# Side-chain replacements in a minibinder against a Bacteroidales four-helix bundle protein

The target is a four-helix bundle protein from Bacteroidales, possibly one domain of a longer chain. Its site is mostly helical, with aromatic and aliphatic side chains bordered by charged ones.

Target sequence: MSTITNFEDLDIWKEARELCKDVRDLIYKNDQFSKDFALRDQLNRSVGSVMDNIAEGFGRGGNKEFMNFLSYSMGSCFEAKSQIYRAFDFQYITPTEKDSMIKKIEILSFKIVAFMKYLRSSNIRGPKYKTHNPDK

Starting sequence of the 73-residue binder: SSDDDDDDDSPFGLSDRVRRAFRKLLNSNPPPGSPEGRFKFLSFLSNFNMDEVKEIARLEDEMDDDDDDDDDD

Predicted structure:
């Protein structure tokens, strides 16, 4: 097994990456959506922030710092969910597309919450466990 | 019989299986608090639907009654 996990190995980062791809596909399926630059760019930023905050939290190295950045990813999940509802209300996406995207955002957000709670509950064990690179 | 696991106090009745699987994960080898444990926990979550992940998060709250004080310092 690997000695160090990278953020690319985190299932929540992989899911956020897929969400970003799905959002892009959703936007460019509908010409009117792709030309609503305000909503389009907001949604891309929100899902990109989910992905990027997971990576940044991992890079910070501590459980508390990781939880802080995961909370930012959570906020971005809720922003993205809100923006999907707007895309639906503007008739850019179908009810099926809306429900599918919301389900993906929600499952990811719940996994992030569960992980944050996992990191919090392991803090009795965590403050002394610190990951190191013994070679460095 | 199908009632091997009788300690279910979930308000939604989601599953003794989810509670049992989560407790098994926490007791697993290696310890789940390490960097490898982080990965293992997230891979574990990938096996569950949204309602089950929500139940895992609730179970964590039941476990965390006094941990938060250490994090705030």

Binder helix 2 lies across target Asp11, Ile12 and Phe115, helix 3 runs along target Phe110, Ala114 and Lys117, and the loop before helix 2 meets target Tyr118. All structures are computed, and each change in binding comes from a model's assessment of the predicted interface, not from measurement.

Every replacement is in the binder. Each mutant is made from and compared with the template, the best design so far, which is initially the starting sequence.

## 1. Ala57→Trp

Ala57, in helix 3, rests against target Ala114. The tryptophan mutant is a poorer predicted binder. The model cannot place it reliably on the target, perhaps because an indole ring is too bulky where the helices approach closely.

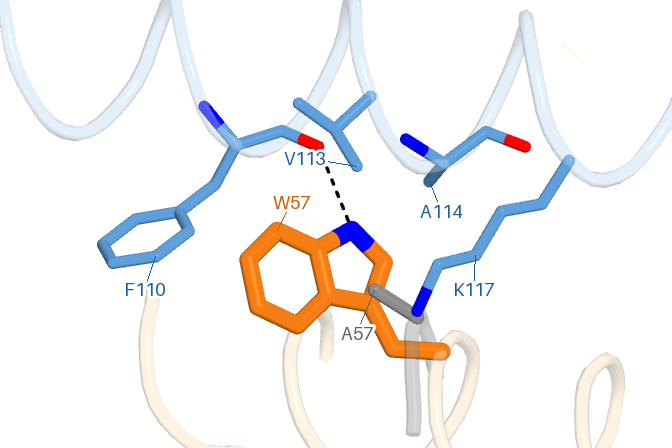
Ala57→Trp near target Phe110, Val113, Ala114 and Lys117, with the old side chain gray, the new one orange and target residues blue. Only one of the repeated predictions is pictured each time, with dashes for its possible hydrogen bonds; only those that persist from model to model count as bonds in the text.

## 2. Gly33→Val/Arg38→Tyr/Ser43→Tyr

The backbone of loop residue Gly33 hydrogen-bonds to target Tyr118. In helix 2, Arg38 hydrogen-bonds to target Asn63 and lies on Phe66 and Phe115, while Ser43 hydrogen-bonds to target Asp11. The predicted effect is negative. No dependable pose emerges, and the loss cannot be assigned to any one replacement.

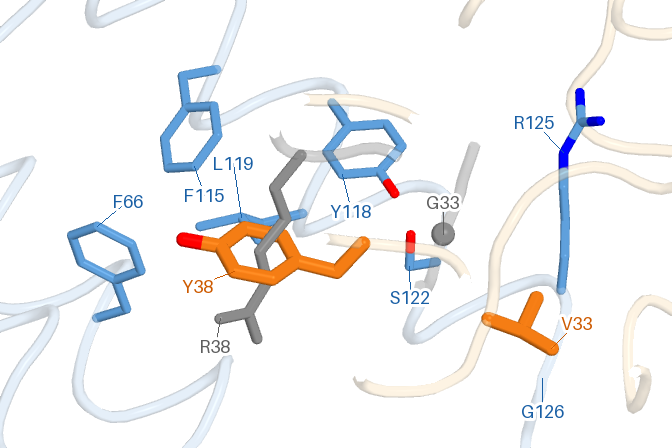
Arg38→Tyr and Gly33→Val near target Phe66, Phe115 and Tyr118.

## 3. Pro32→Ala/Glu60→Asp

Pro32, in the loop, lies against target Tyr118 and makes a backbone hydrogen bond to it. Glu60, in helix 3, contacts target Ala114, Lys117 and Tyr118 and hydrogen-bonds to the Tyr118 backbone. The calculation disfavors this pair. The binding mode becomes uncertain; alanine may loosen the loop, or the shorter aspartate may fall short of its partner.

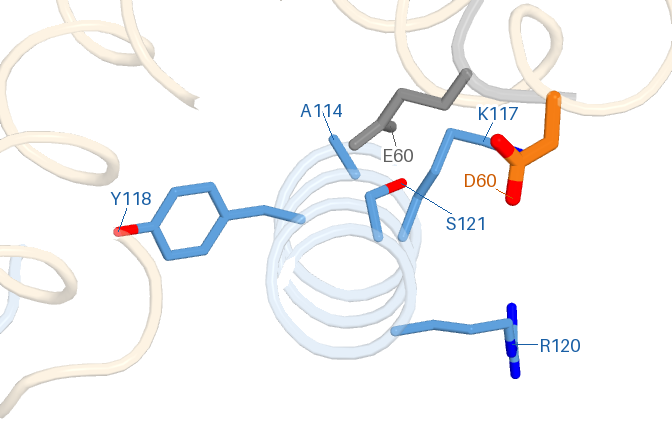
Glu60→Asp near target Ala114, Lys117 and Tyr118.

## 4. Pro35→Ser

Pro35, in helix 2, only grazes target Thr5. With serine, the binder is predicted to bind more weakly. Its placement is unresolved, and so slight a contact hardly explains the loss. Proline may instead help shape the start of the helix.

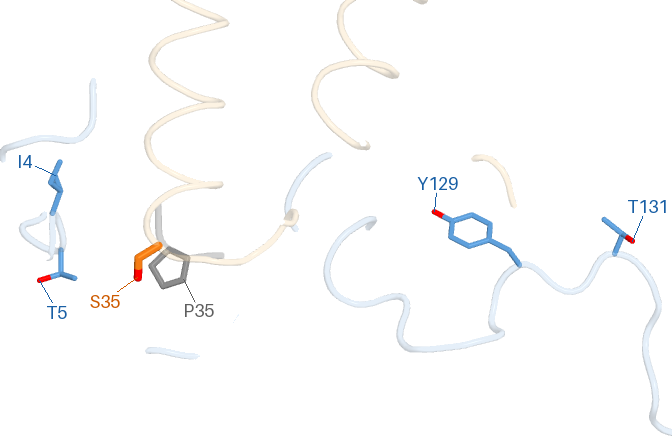
Pro35→Ser near target Ile4, Thr5 and Tyr129.

## 5. Arg38→Glu/Phe39→Tyr/Asp64→Lys

Arg38 contacts target Asn63, Phe66 and Phe115, its neighbor Phe39 covers target Thr5 and Asp9, and Asp64 in helix 3 touches target Ser121. Together the replacements are predicted to diminish binding. Without a trustworthy pose, the effects of the charge reversals and the added hydroxyl cannot be separated.

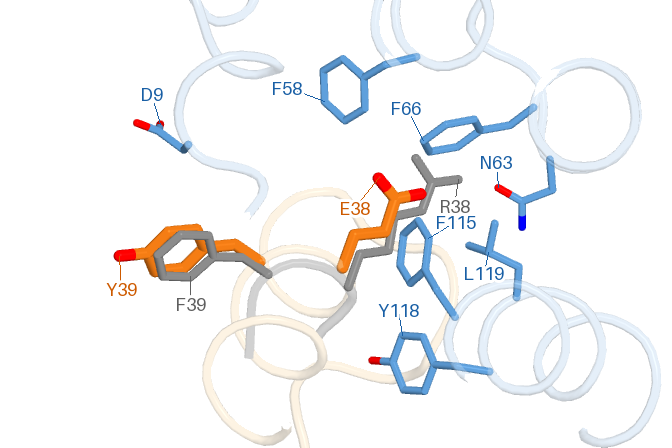
Arg38→Glu and Phe39→Tyr near target Asp9, Asn63, Phe66 and Phe115.

## 6. Lys54→Phe

Lys54, in helix 3, lies along target Phe110. Phenylalanine makes a poorer predicted binder. The model settles on no clear complex. Although pairing aromatic rings can be attractive, lysine's flexible methylene chain may fit this surface more easily.

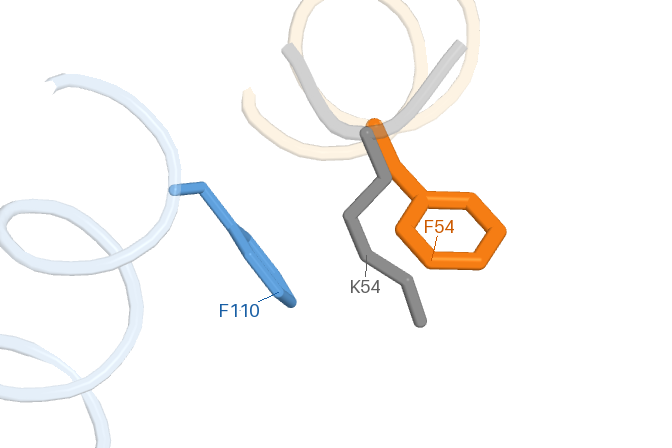
Lys54→Phe beside target Phe110.

## 7. Glu60→Arg/Asp67→Leu

Glu60 sits beside target Lys117 and hydrogen-bonds to the backbone of target Tyr118; Asp67, further along helix 3, has no consistent contact. This mutant is disfavored by the calculation. Its pose is uncertain. Arginine could repel Lys117 and forfeit the hydrogen bond, though its effect is not isolated.

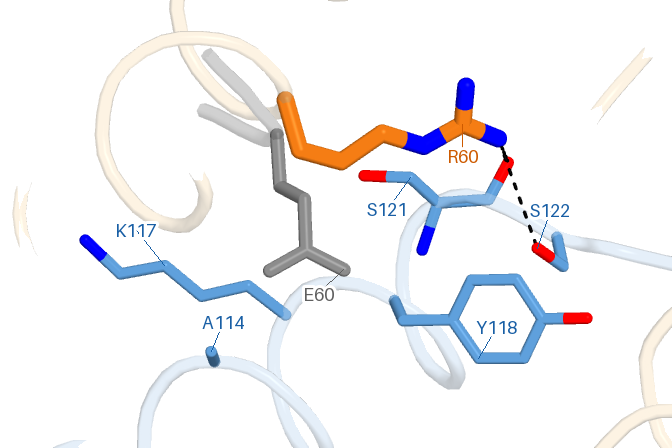
Glu60→Arg near target Lys117, Tyr118 and Ser121.

## 8. Phe39→Ser/Phe41→Trp

In helix 2, Phe39 covers target Thr5 and Asp9, and Phe41 nests among target Ala114, Phe115 and Tyr118. The mutant is predicted to bind more weakly. No reliable arrangement is found. Serine removes nonpolar surface and tryptophan may overfill its space, so either could be responsible.

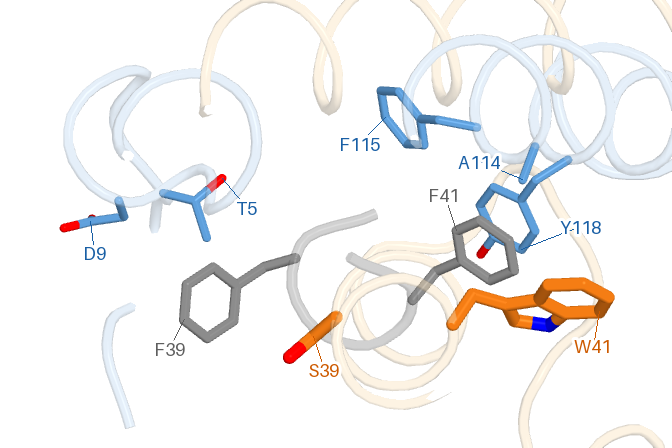
Phe41→Trp and Phe39→Ser, superposed on the template's pose, near target Thr5, Asp9, Phe115 and Tyr118.

## 9. Gly37→Asp/Ala57→Ser

Gly37, in helix 2, makes a backbone hydrogen bond to target Tyr118, and Ala57 rests on target Ala114. The predicted effect is positive, and this mutant becomes the template.

Asp37 lies against target Tyr118, hydrogen-bonds to it and forms a salt bridge with target Arg125. Ser57 hydrogen-bonds to target Lys117. Binder Leu25 now reaches Tyr118, while Pro32 trades its packing there for target Ser122 and Arg125. Both new side chains find polar partners, so either may contribute.

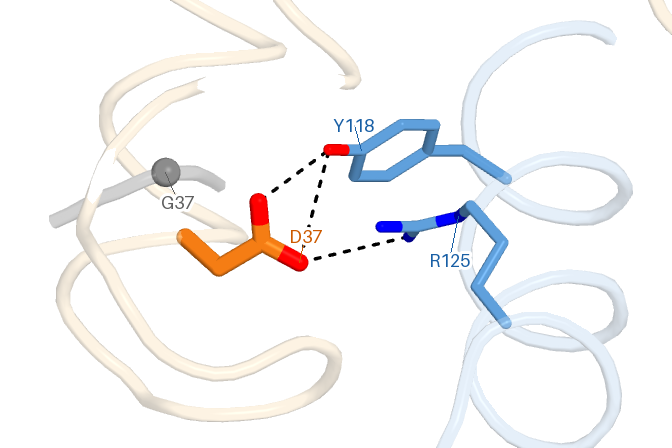
Gly37→Asp near target Tyr118 and Arg125.

## 10. Asp37→Asn

Asp37 engages target Tyr118 and Arg125. Its neutral counterpart is predicted to diminish binding. Asn37 merely brushes Tyr118 and has no salt bridge, and the Leu25 and Pro32 contacts with target Tyr118 and Arg125, respectively, disappear. Because the side chains are similar in size, the negative charge probably matters in this template.

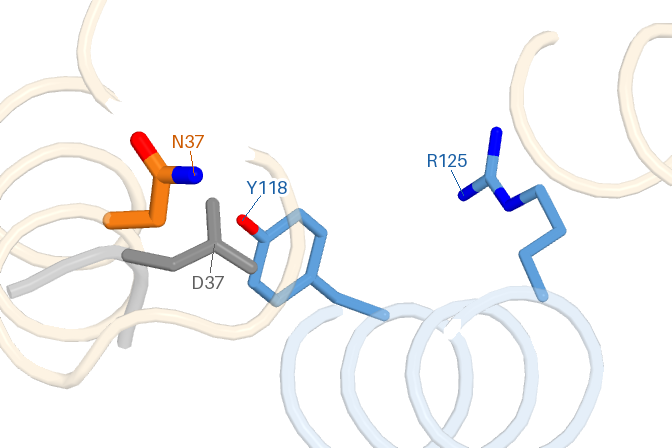
Asp37→Asn near target Tyr118 and Arg125.

## 11. Phe39→Leu

In the current template, Phe39 contacts target Asp9. Leucine leaves predicted binding essentially unchanged and is not carried forward. Leu39 touches target Thr5 and Asp9, and binder Pro35 also reaches Thr5. An aliphatic side chain apparently serves as well as a ring here.

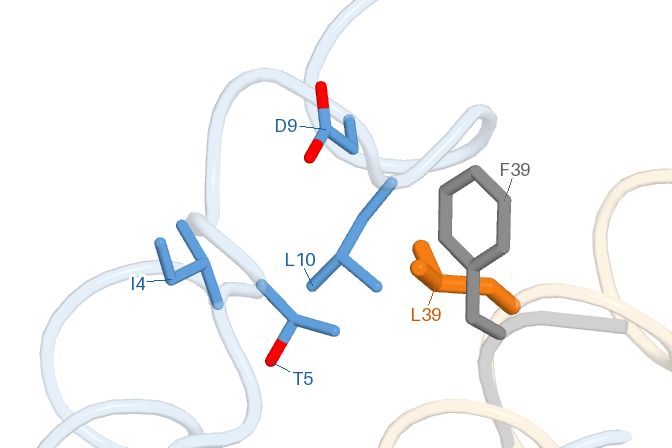
Phe39→Leu near target Thr5, Asp9 and Leu10.

## 12. Leu26→Tyr/Phe41→Trp

Leu26, in helix 1, leans on target Arg125, and Phe41 contacts target Ala114, Phe115 and Tyr118. The result is a much poorer predicted binder. The model no longer positions it with confidence. Tryptophan at 41 also appears in mutant 8, which suggests crowding, but neither mutant tests it alone.

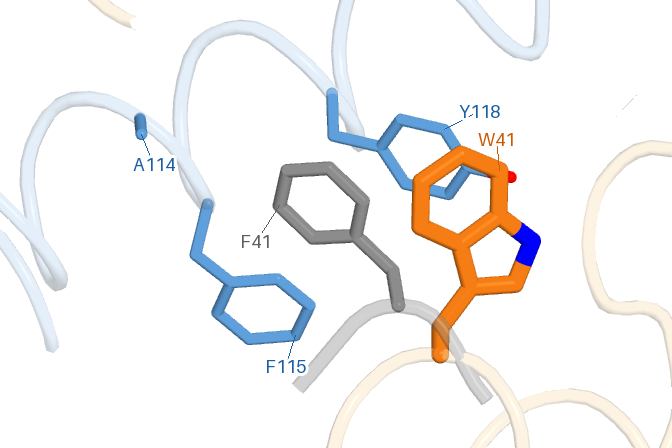
Phe41→Trp, superposed on the template's pose, near target Ala114, Phe115 and Tyr118.

## 13. Asp37→Pro/Glu60→Asp

Asp37 interacts with target Tyr118 and Arg125, while Glu60 lies by target Ala114 and Lys117 and bonds to the Tyr118 backbone. The calculation strongly disfavors the combination. No credible pose remains. Proline removes the carboxylate and may distort helix 2, and aspartate shortens the reach of position 60, so both approaches to Tyr118 may suffer.

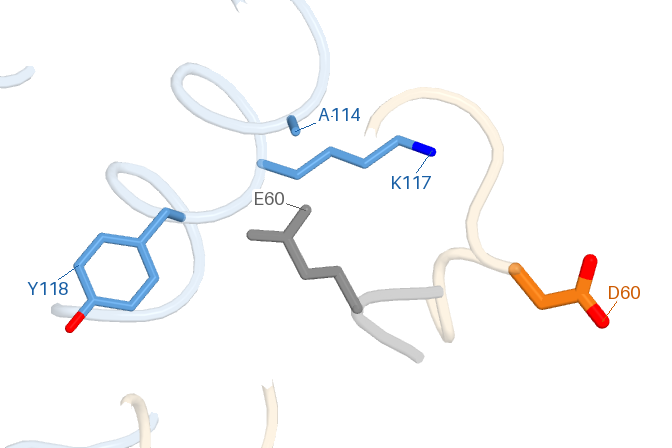
Glu60→Asp, superposed on the template's pose, near target Ala114, Lys117 and Tyr118.

## 14. Ser43→Arg

Ser43 hydrogen-bonds to target Asp11 in the starting design but has no persistent contact in this template. The arginine mutant is predicted to bind more tightly and becomes the template.

Arg43 lies against target Asp11, forming a salt bridge and a backbone hydrogen bond. This pairing seems to outweigh the nearby positive charge of target Lys14. It also comes at the expense of the Asp37 salt bridge to target Arg125, the Leu25 contact with target Tyr118 and an Arg38 hydrogen bond to the backbone of target Gly61.

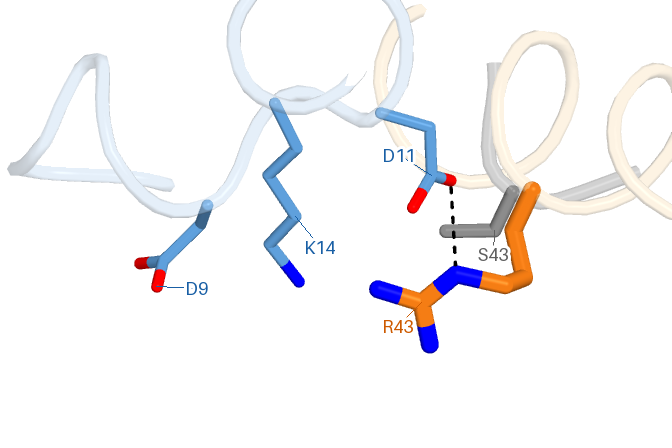
Ser43→Arg near target Asp9, Asp11 and Lys14.

## 15. Arg38→Ser/Phe39→Ile/Ser57→Val

Arg38 lies across target Phe66, Phe115 and Leu119, Phe39 touches target Asp9, and Ser57 hydrogen-bonds to target Lys117. These replacements are predicted to boost binding, and all are carried forward.

Ser38 retains only target Phe115, Ile39 contacts target Thr5 and Asp9, and Val57 fits against target Val113, Ala114 and Lys117. Binder Leu26 also reaches target Tyr118, and Pro35 meets target Thr5 and Phe58. Valine plausibly fills a small nonpolar space too tight for tryptophan, although no replacement can be credited individually.

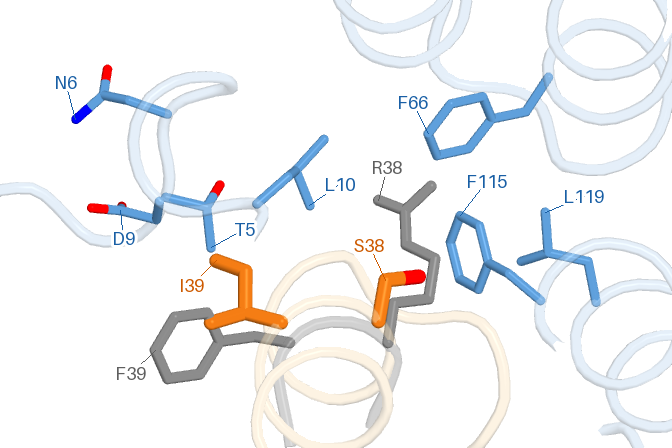
Arg38→Ser and Phe39→Ile near target Thr5, Asp9, Phe66 and Phe115.

## 16. Pro31→Asp/Asp67→Leu

Neither Pro31 in the loop nor Asp67 in helix 3 is in regular contact with the target. The mutant is a better predicted binder and takes over as template.

Asp31 only skims target Tyr118 and Leu67 remains unengaged, but the pose shifts. Binder Pro30 and Pro32 now rest on Tyr118, while Leu26 and Asp37 lose it, and the Pro32 backbone hydrogen-bonds to target Asn63. The gain appears indirect, possibly through a reseated loop, and cannot be apportioned between the replacements.

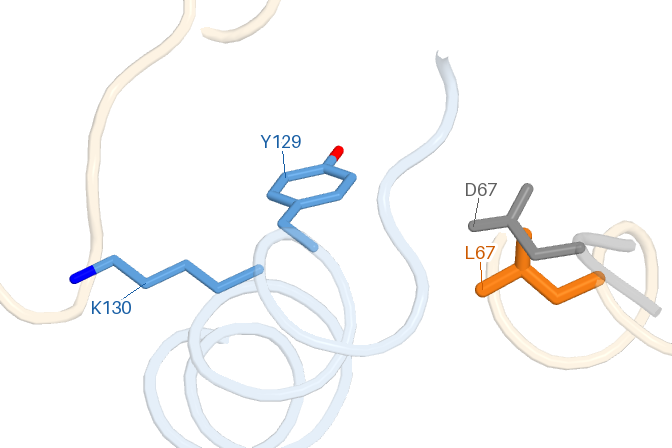
Asp67→Leu with target Tyr129 and Lys130.

## 17. Phe22→His/Asp71→Leu

Phe22 in helix 1 and Asp71 in the C-terminal tail have no lasting target contacts. The predicted effect is negative. Neither new residue engages the target, and binder Glu60 exchanges packing on target Ala114 for Tyr118. The contacts do not explain the loss; histidine might disturb the binder's own packing.

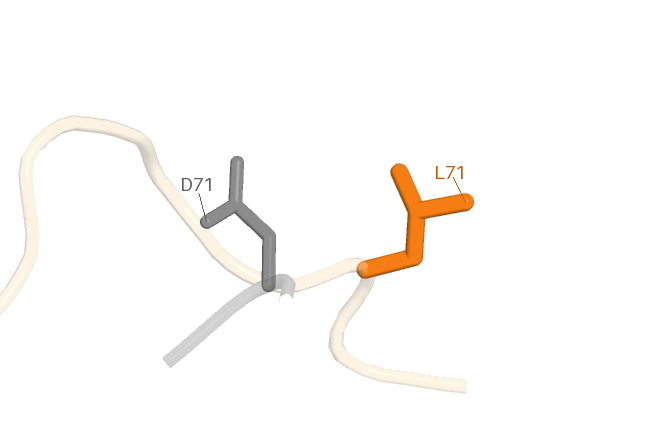
Asp71→Leu, with the template superposed on the mutant's pose and no target residue close enough to draw.

## 18. Ser2→Asp/Asp71→Leu

Ser2 and Asp71 lie in loops at opposite ends of the binder, neither steadily touching the target. The calculation rates this mutant about level with the template, which is retained. The new residues also stay unengaged. Since Leu71 is tolerated here, His22 is the likelier cause of the loss in mutant 17.

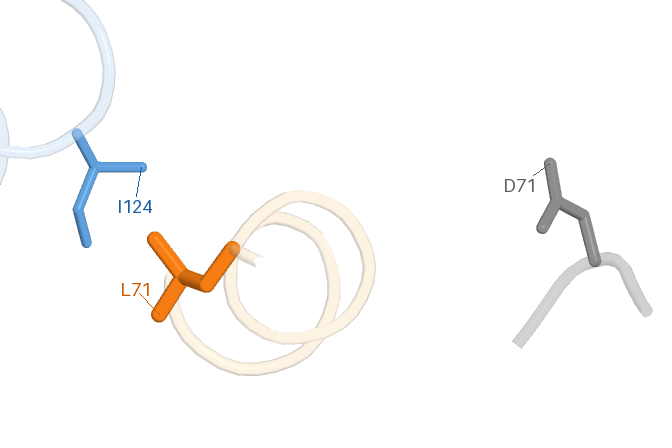
Asp71→Leu, with the template superposed on the mutant's pose, near target Ile124.

## 19. Pro32→Phe/Gly33→Ala/Asp64→Glu

Pro32 rests on target Tyr118 and Ser122, with a backbone hydrogen bond to target Asn63. Gly33 lightly touches target Asn63 and Ser122, and Asp64 grazes target Arg120. This mutant is predicted to bind far more weakly.

Phe32 contacts target Tyr118, Ser122 and Arg125, and its backbone bonds to Ser122 instead of Asn63. Ala33 skims Ser122, Glu64 gains a salt bridge with target Arg120, and Pro30 loses Tyr118. Removing the proline and glycine may alter the loop's shape at a cost the new contacts cannot repay, though no replacement is isolated.

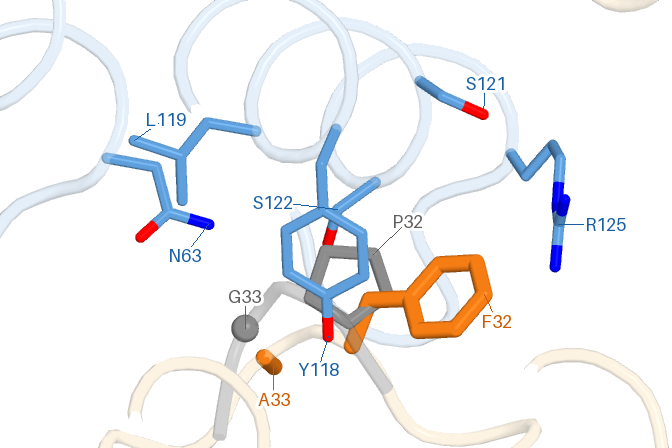
Pro32→Phe and Gly33→Ala near target Asn63, Tyr118, Ser122 and Arg125.

## The final design and what the target favors

Mutant 16 is the best design overall, a far better predicted binder than the start, with a confidently modelled interface. It carries Pro31→Asp/Gly37→Asp/Arg38→Ser/Phe39→Ile/Ser43→Arg/Ala57→Val/Asp67→Leu.

Final sequence: SSDDDDDDDSPFGLSDRVRRAFRKLLNSNPDPGSPEDSIKFLRFLSNFNMDEVKEIVRLEDEMDDDLDDDDDD

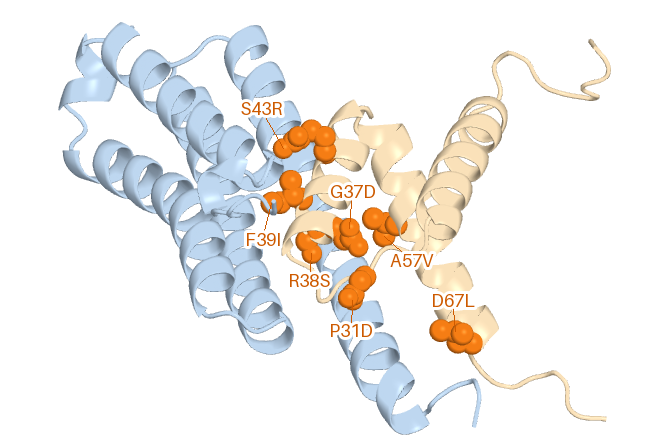
The final complex, with the target pale blue, the binder pale orange and side chains that differ from the start as orange spheres.

The predictions favor a nonpolar core of moderate-sized side chains. In helix 2, Phe41, Leu42 and Leu45 cover target Leu10, Ile12, Lys111, Ala114, Phe115 and Tyr118. In helix 3, Met50, Val53 and Lys54 gather around target Phe110, and a compact Val57 sits over target Val113 and Ala114. Several of these residues were never varied, so their role is inferred from contacts. Position 39, by target Thr5 and Asp9, accepts phenylalanine, leucine or isoleucine, and position 38 can be as small as serine.

At the rim, the calculation favors complementary charges, notably Arg43 against target Asp11. Glu60 bonds to the backbone of target Tyr118, and Asp61 pairs with target Lys117. Aspartate is preferred to asparagine at 37 in the template where it reaches target Arg125, although that bridge is absent from the final pose. Target Tyr118 is also met by the loop's Pro30 and Pro32.

The predictions argue against large rings at 54 and 57 and against serine at 35. Less certainly, because these changes came with others, they discourage tryptophan at 41, histidine at 22, and replacing Pro32, Gly33 or Glu60.